# Reading the interface between a minibinder and a Providencia chaperone

The starting design is a 63-residue minibinder that lays its strands alongside those of its target, a molecular chaperone from Providencia.

Target sequence: MCPPPVTKIAANDGAQLQIRFIGDKLPTNKESVFYLNVLDIAPKPKQINSANMLQFAIQTRIKVFYRPIALINKPDDLINNIKFHLAKDGIIVNNPTPYFLSIANIYLANNESRSITKSSMIAPFSSQIFPSTAVINHGENITMIYIDDTGKQIQYQTKL

Starting design: MIRRRARTVTVTTPGGLTLTFRLDPRRDILRIQAHNTSPADYDLQVEVFDEDGRLVPVRIERA

Backbone model:
């Protein structure tokens, strides 16, 4: 078992790392998501008894989406393919697209106080259930705030 | 055209590392430019996990 490689970065200096995927081939028909776990580890203080010293590492987790070349030209109207269904105890959102759907908010009746989810993500070709204890009626207005490829929040409105 | 295919994100860690990420889709390479803005030396480690939390086989090289 090998530990991850360590890169030393001196004060006021820099480094460039290249991370190459070498395992099994990634799907070509849908996006993949990866999580980078970046640890920055401060050096031990010089003047302290090292036998009793705790070394702190700060972990930063970063989400990375990989888009196969066949999917590079994302149609502008894909959001219209997202389906919303009323379920017994909430709402089901279906993503029939090959792209991840990043959701900042979903709320009902044009009322942000009736939010059913904030900061969620639905994988390609997948559905997710969002529970709600409030009564939800067929035909209610739904507003979804989703995040586009540039990071901009976009409003999409439809009905159940 | 290149902006539509390349994504550059910059984050600063609490320790003072500034990390700039750039994906090169033609080579399946993720580049990380790290700059240490603090007065202390730092060690940097990177791990890659898939959606299920499994470690992804990668080669990590310092350029």
């Amino acid at each position: 078992m090998c530990p991850p490689p360590v890169t030393k970065i001196a004060a006021n200096d820099g480094a460039q790392l290249q991370i190459r995927f070498i395992g099994d081939k990634l799907p070509t028909n849908k996006e993949s998501v990866f999580y980078l776990n970046v640890l920055d580890i401060a050096p031990k203080p010089k003047q302290i008894n090292s036998a009793n010293m705790l070394q702190f590492a700060i972990q930063t987790r970063i989400k990375v989406f990989y888009r196969p070349i066949a999917l590079i030209n994302k149609p502008d109207d894909l959001i219209n393919n997202i389906k919303f269904h009323l379920a017994k105890d909430g709402i089901i959102v279906n993503n029939p697209t090959p792209y991840f759907l990043s959701i900042a908010n979903i709320y009902l009746a044009n009322n942000e106080s009736r939010s059913i989810t904030k900061s969620s993500m639905i994988a390609p070709f997948s559905s997710q259930i969002f529970p709600s204890t409030a009564v939800i009626n067929h035909g209610e207005n739904i507003t979804m705030i989703y995040i586009d490829d540039t990071g901009k929040q976009i409003q999409y409105q439809t009905k159940l | 055209m290149i902006r539509r295919r390349a994504r550059t994100v910059t984050v600063t860690t609490p320790g003072g590392l500034t990390l700039t990420f750039r994906l090169d889709p033609r080579r399946d390479i993720l580049r990380i430019q790290a700059h240490n803005t603090s007065p202390a030396d730092y060690d940097l480690q990177v791990e890659v996990f898939d959606e299920d939390g499994r470690l992804v086989p990668v080669r990590i090289e310092r350029a």

Every structure and binding outcome here is computed rather than measured.

The binder's strand 4 pairs through backbone hydrogen bonds with target A15 to I19. Strand 5 runs between two target segments, T7 to I9 and Y35 to I41, while strand 6 follows target Q16 to R20. Strand 3 rests against target L36, V38 and D40. Each step makes one or more substitutions in the running best, initially this design.

## Strands 4 and 5 and their surroundings

Step 1. Which binds the target more tightly, the I32K variant or the running best?

Prediction: The running best, by a wide margin. Binder I32, in strand 4, pairs with the backbone of target L17 and leans on target I19. With lysine there, the complex cannot be modelled reliably, so its contacts are unknown. A likely cause is the cost of placing a charge against a hydrophobic surface.

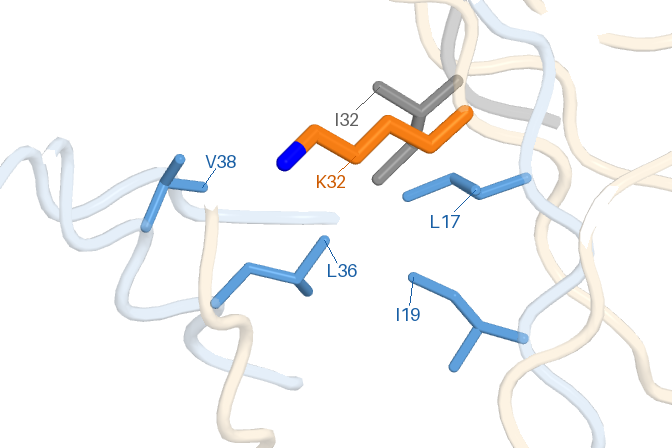
I32K, with the old side chain gray, the new one orange, and target L17, I19, L36 and V38 blue. In every panel, a dashed line is a polar contact in that particular model; the description keeps to bonds found in a majority of the models.

Step 2. Is the Y42D variant a stronger binder than the running best?

Prediction: No, about equivalent. Binder Y42, in strand 5, lies against target D40, I41 and A42. Aspartate gives up that packing and brings a like charge near D40, but keeps the backbone bond to target I9. That bond may matter more than the side chain. Tyrosine stays.

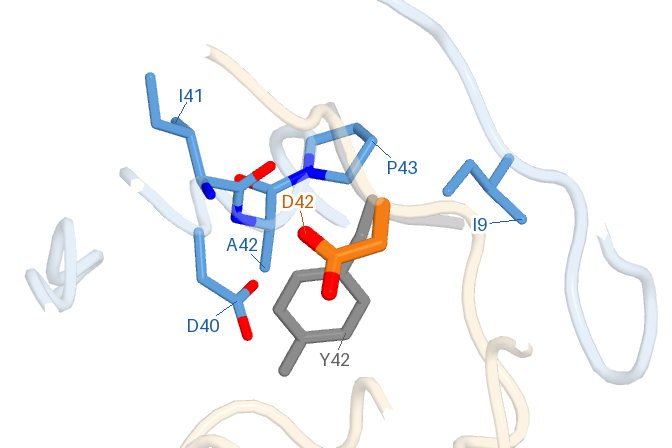
Y42D beside target I9, D40, I41 and A42.

Step 3. Put plainly, does L17F + R31Q + F49K help or harm binding?

Prediction: Neither, really. In strand 3, binder F17 keeps leucine's contact with target D40 and adds I9. Position 31 in strand 4 only grazes the target either way. In strand 5, K49 loses contact with target N37 but remains paired with Y35. Gains and losses could be cancelling, and the set is not kept.

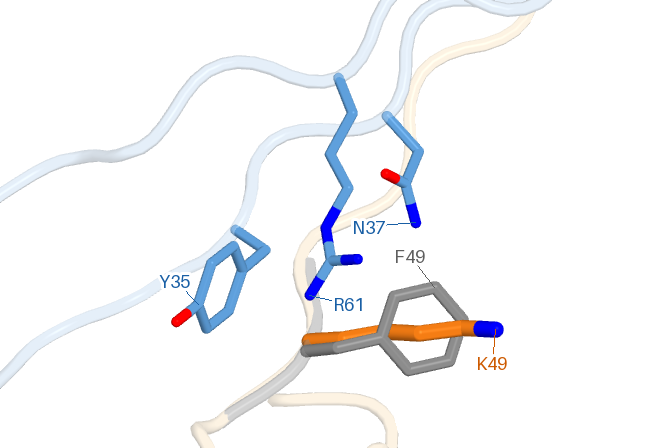
F49K beside target Y35, N37 and R61.

Step 4. How might the L44R variant be expected to bind?

Prediction: Far more poorly than the running best. Binder L44, in strand 5, pairs with target T7 and touches I9. The arginine variant has no dependable modelled placement. A long, charged side chain probably fits badly among these nonpolar neighbours.

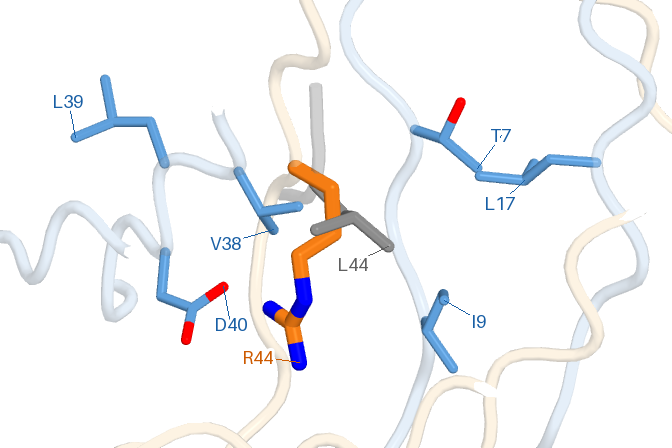
L44R among target T7, I9, L17 and V38.

Step 5. What does D28W do to recognition of the target?

Prediction: Recognition looks essentially the same. Binder D28, in a loop, hydrogen bonds to target Y66. Tryptophan instead lies against target F21, L26 and Y66 and forms a backbone bond with F21. Extra contact does not guarantee a better design, and aspartate stays.

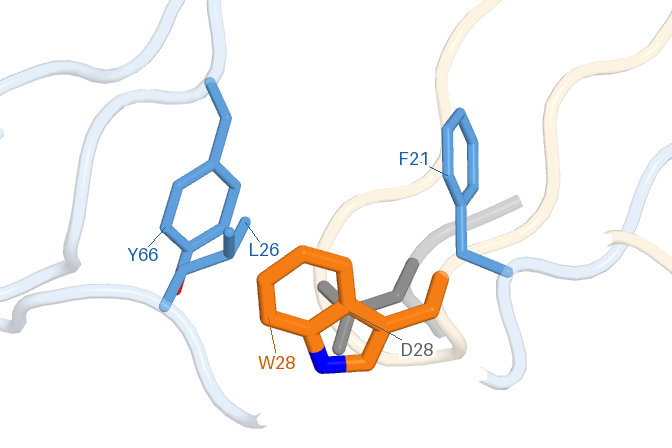
D28W beside target F21, L26 and Y66.

## Strand 6 and the contacts near target D40 and R20

Step 6. For someone deciding whether to order it, does I60L bind better or worse than the running best?

Prediction: Better, and I60L is carried forward. In strand 6, both side chains touch target P5 and L17, but leucine trades target I19 for T7. Its branch sits farther from the backbone, which may suit this surface. Contacts also shift elsewhere, with binder L17 reaching target I9, so the benefit may not be wholly local.

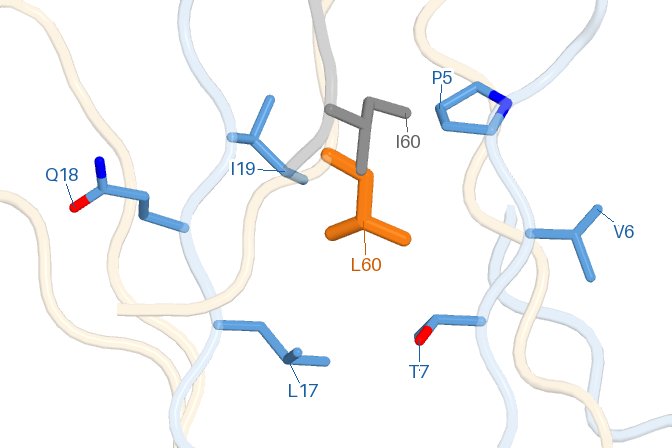
I60L among target P5, T7, L17 and I19.

Step 7. Which holds the target more tightly, the Y42R variant or the running best?

Prediction: The variant, so Y42R joins I60L. Arginine keeps the backbone bond to target I9 and the contact with A42, and replaces packing against D40 and I41 with a salt bridge to D40. Charge pairing is a tempting explanation, but aspartate here carried no clear penalty, so charge is unlikely to be the whole story.

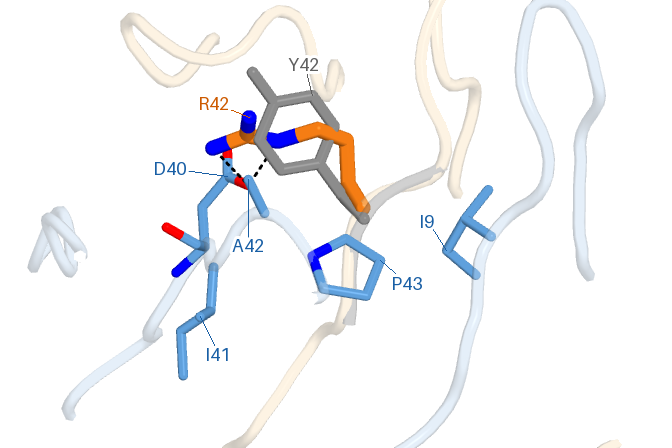
Y42R beside target I9, D40, I41 and A42.

Step 8. Does I29L make a stronger binder than the running best?

Prediction: No, an equivalent one. Either residue at this strand 4 position rests against target Q18 and R20. Those flexible side chains seem to accommodate both shapes, and isoleucine stays.

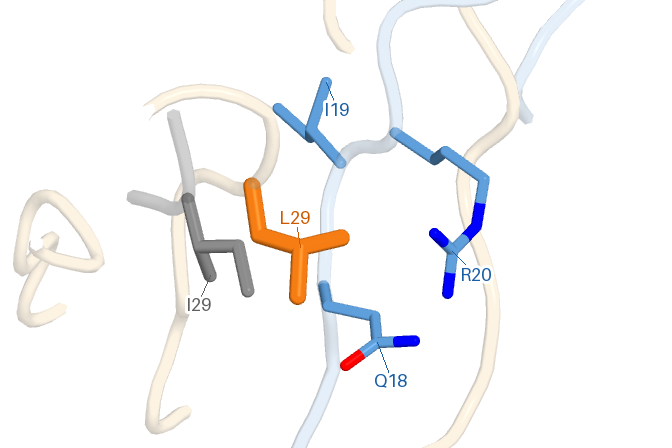
I29L beside target Q18, I19 and R20.

Step 9. Does A63P help binding or harm it?

Prediction: Neither, and alanine stays. The binder's last residue touches target Q16 and bonds to its backbone. Proline, which has no amide hydrogen, loses that bond but touches both Q16 and target L17. At a chain end, this appears to be an even trade.

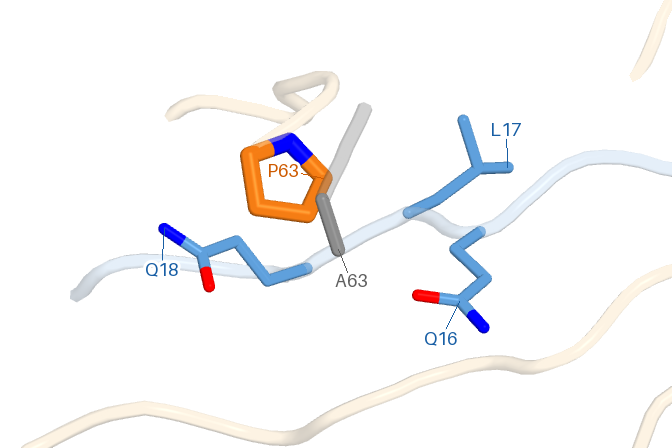
A63P beside target Q16, L17 and Q18.

## The paired strands and the binder's N-terminus

Step 10. What binding might be expected from R27A + N36P + R59T?

Prediction: Much poorer binding than the running best. Binder loop position 27 only brushes target Y66, before and after. In strand 6, T59 keeps the backbone bond to target R20 and removes a like-charge pairing. In strand 4, P36 loses all of asparagine's hydrogen bonds to the target backbone at I9, A10, N12 and D13. That makes N36P the leading suspect, though it is not tested alone.

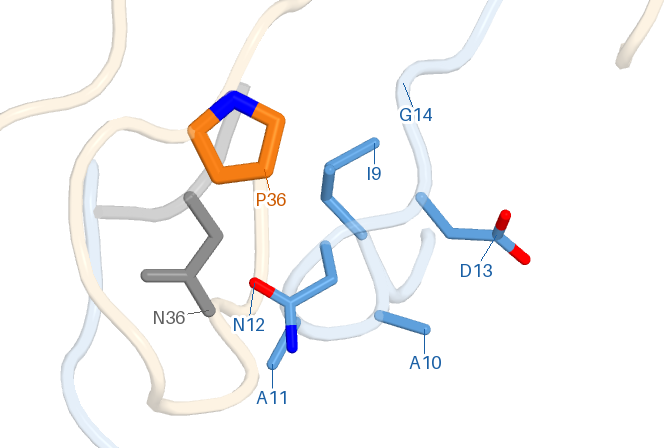
N36P beside target residues I9 to G14.

Step 11. How does Q45M affect recognition of the target?

Prediction: It is essentially unchanged. In strand 5, methionine matches glutamine's contacts with target P4, V6 and L39, including the backbone bond to L39. Similar reach seems to matter more than polarity here. Glutamine stays.

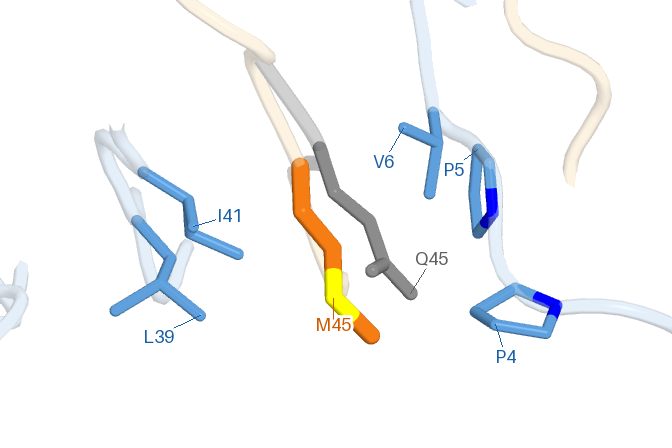
Q45M among target P4, V6 and L39.

Step 12. If ordered, should R4L + I32V + D43Q bind better or worse than the running best?

Prediction: Better, and all three are carried forward. Binder R4, in a loop, hardly reaches target D149, whereas L4 settles against target V64. Nearby, binder M1 gains contacts with target R67 and I72, and binder I2 with target F21. Binder V32 still meets target L17 and I19, and Q43 still meets target V6 and I41. A better-seated N-terminus is a plausible reason, but no single substitution can take the credit.

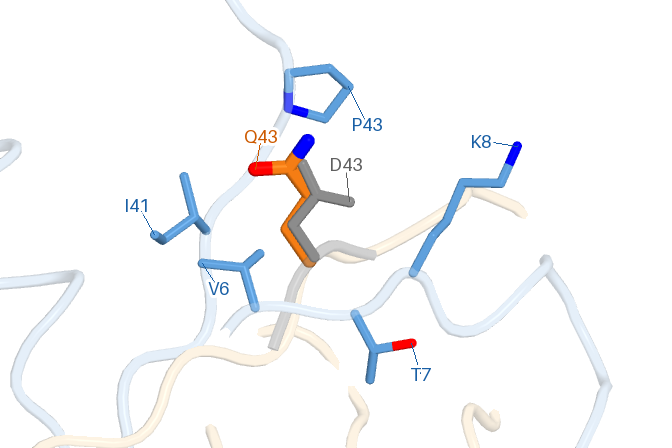
D43Q beside target V6, K8 and I41.

Step 13. Between the L44V variant and the running best, which binds more tightly?

Prediction: Neither; they look equivalent. Valine keeps strand 5 paired with target T7 and adds packing against T7 and I9. Taken with the arginine result, this suggests that the site accepts a smaller residue that remains hydrophobic. Leucine stays.

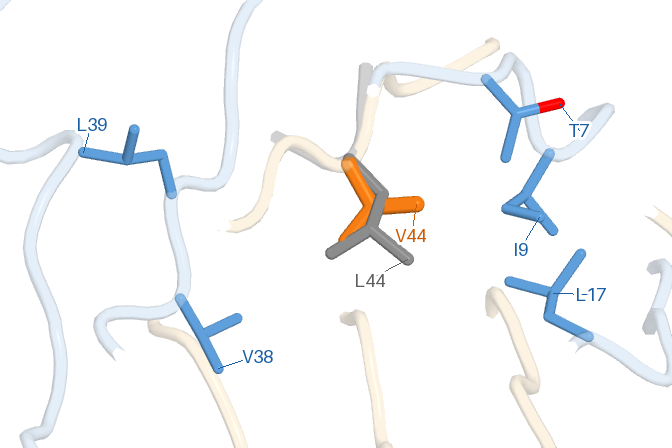
L44V among target T7, I9, L17 and V38.

Step 14. Is the V58I variant stronger than the running best?

Prediction: No, about the same. In strand 6, isoleucine retains valine's contacts with target P5, I19 and F21 but drops R20. The extra carbon seems to fit without adding anything useful, so valine stays.

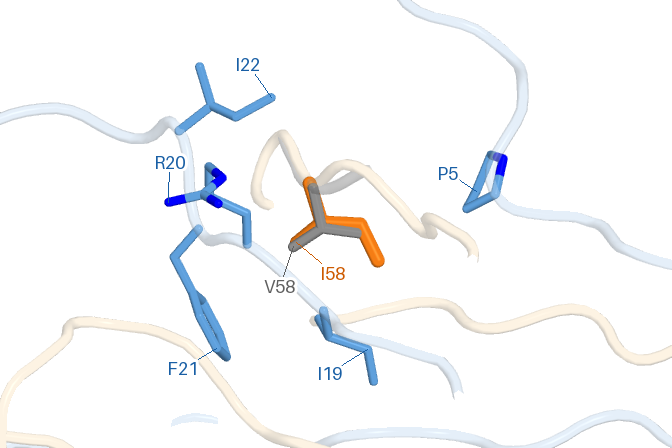
V58I among target P5, I19, R20 and F21.

Step 15. In plain terms, is R42E a help or a harm to binding?

Prediction: Neither, really. Glutamate replaces the salt bridge to target D40 with a like-charge contact, while the backbone bond to target I9 persists. The contacts do not explain why arginine improves on tyrosine yet glutamate matches it in this later design. Arginine stays, though its salt bridge looks dispensable.

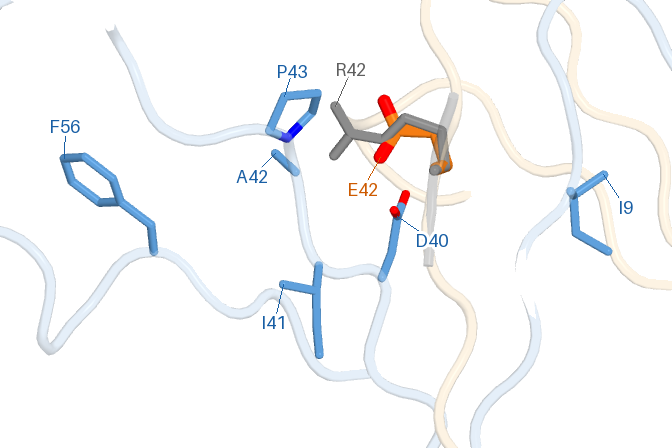
R42E beside target I9, D40, A42 and F56.

## Strand 3

Step 16. How might L19V be expected to compare with the running best?

Prediction: It binds more poorly and is set aside. Binder L19 presses against target V38, which the shorter valine scarcely reaches. Hydrophobic character alone appears insufficient when the side chain cannot span the gap.

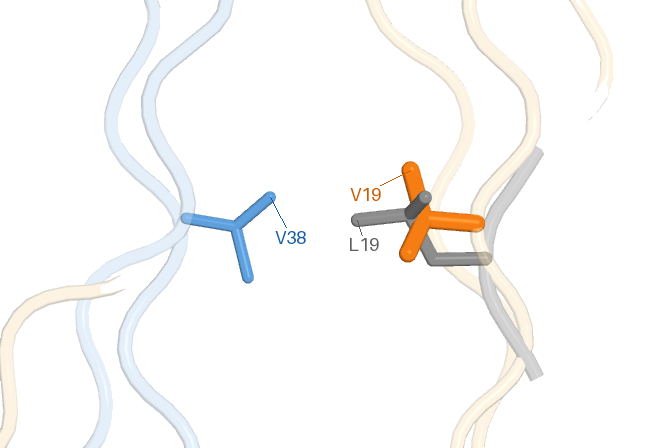
L19V beside target V38.

Step 17. What is the effect of L17K on recognition of the target?

Prediction: Recognition suffers, so leucine stays. Binder L17 lies against target I9 and D40, whereas lysine finds no lasting partner, even in the acidic D40. The target contacts of binder M1 and I2 also disappear. Both the lost hydrophobic cover and this wider shift may contribute.

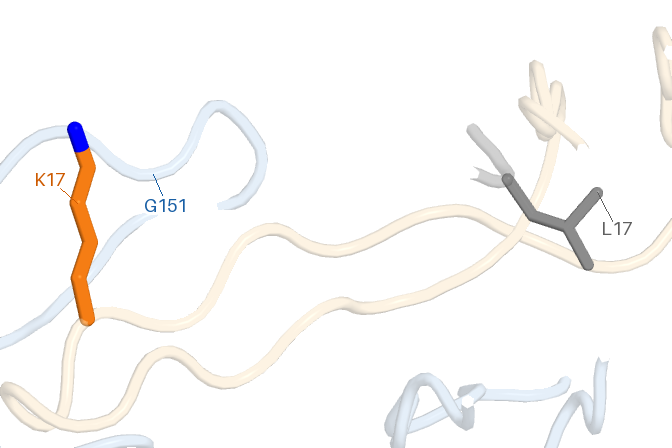
L17K, with the old binder laid onto the new pose and target G151 drawn.

## The whole interface

The best design overall carries R4L + I32V + Y42R + D43Q + I60L. It is predicted to bind far better than the starting design, and its interface is modelled with confidence.

Final design: MIRLRARTVTVTTPGGLTLTFRLDPRRDILRVQAHNTSPADRQLQVEVFDEDGRLVPVRLERA

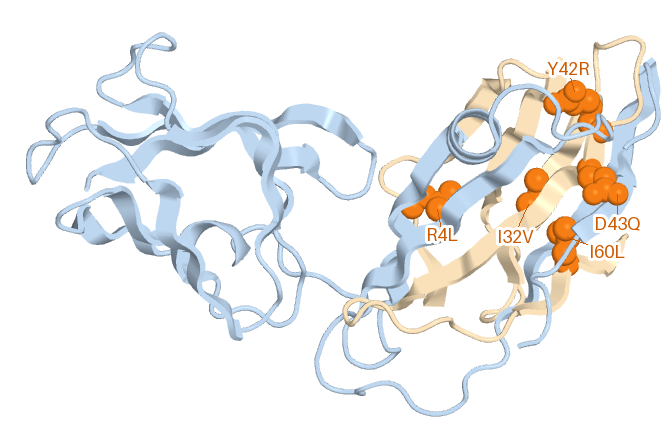
The final complex, with the target pale blue, the binder pale orange and side chains that differ from the start as orange spheres.

The predictions favor a binder whose strands 4, 5 and 6 pair with the target backbone, supported by hydrophobic side chains. On the binder, that means isoleucine or valine at 32, leucine or valine at 44, leucine's reach at 19, and leucine over isoleucine at 60. Position 17 suits leucine, with phenylalanine tolerated in combination. They also favor an N-terminus lying against target V64 to R67, seen with R4L + I32V + D43Q together, and probably the hydrogen bonds of binder N36.

Binder positions 28, 29, 45, 58 and 63 tolerate the alternatives tried. At 42, arginine is favored over tyrosine, but a positive charge does not appear necessary. The changes to avoid, by these predictions, are positive charges at 17, 32 or 44, a shorter side chain at 19 and, most likely, proline at 36.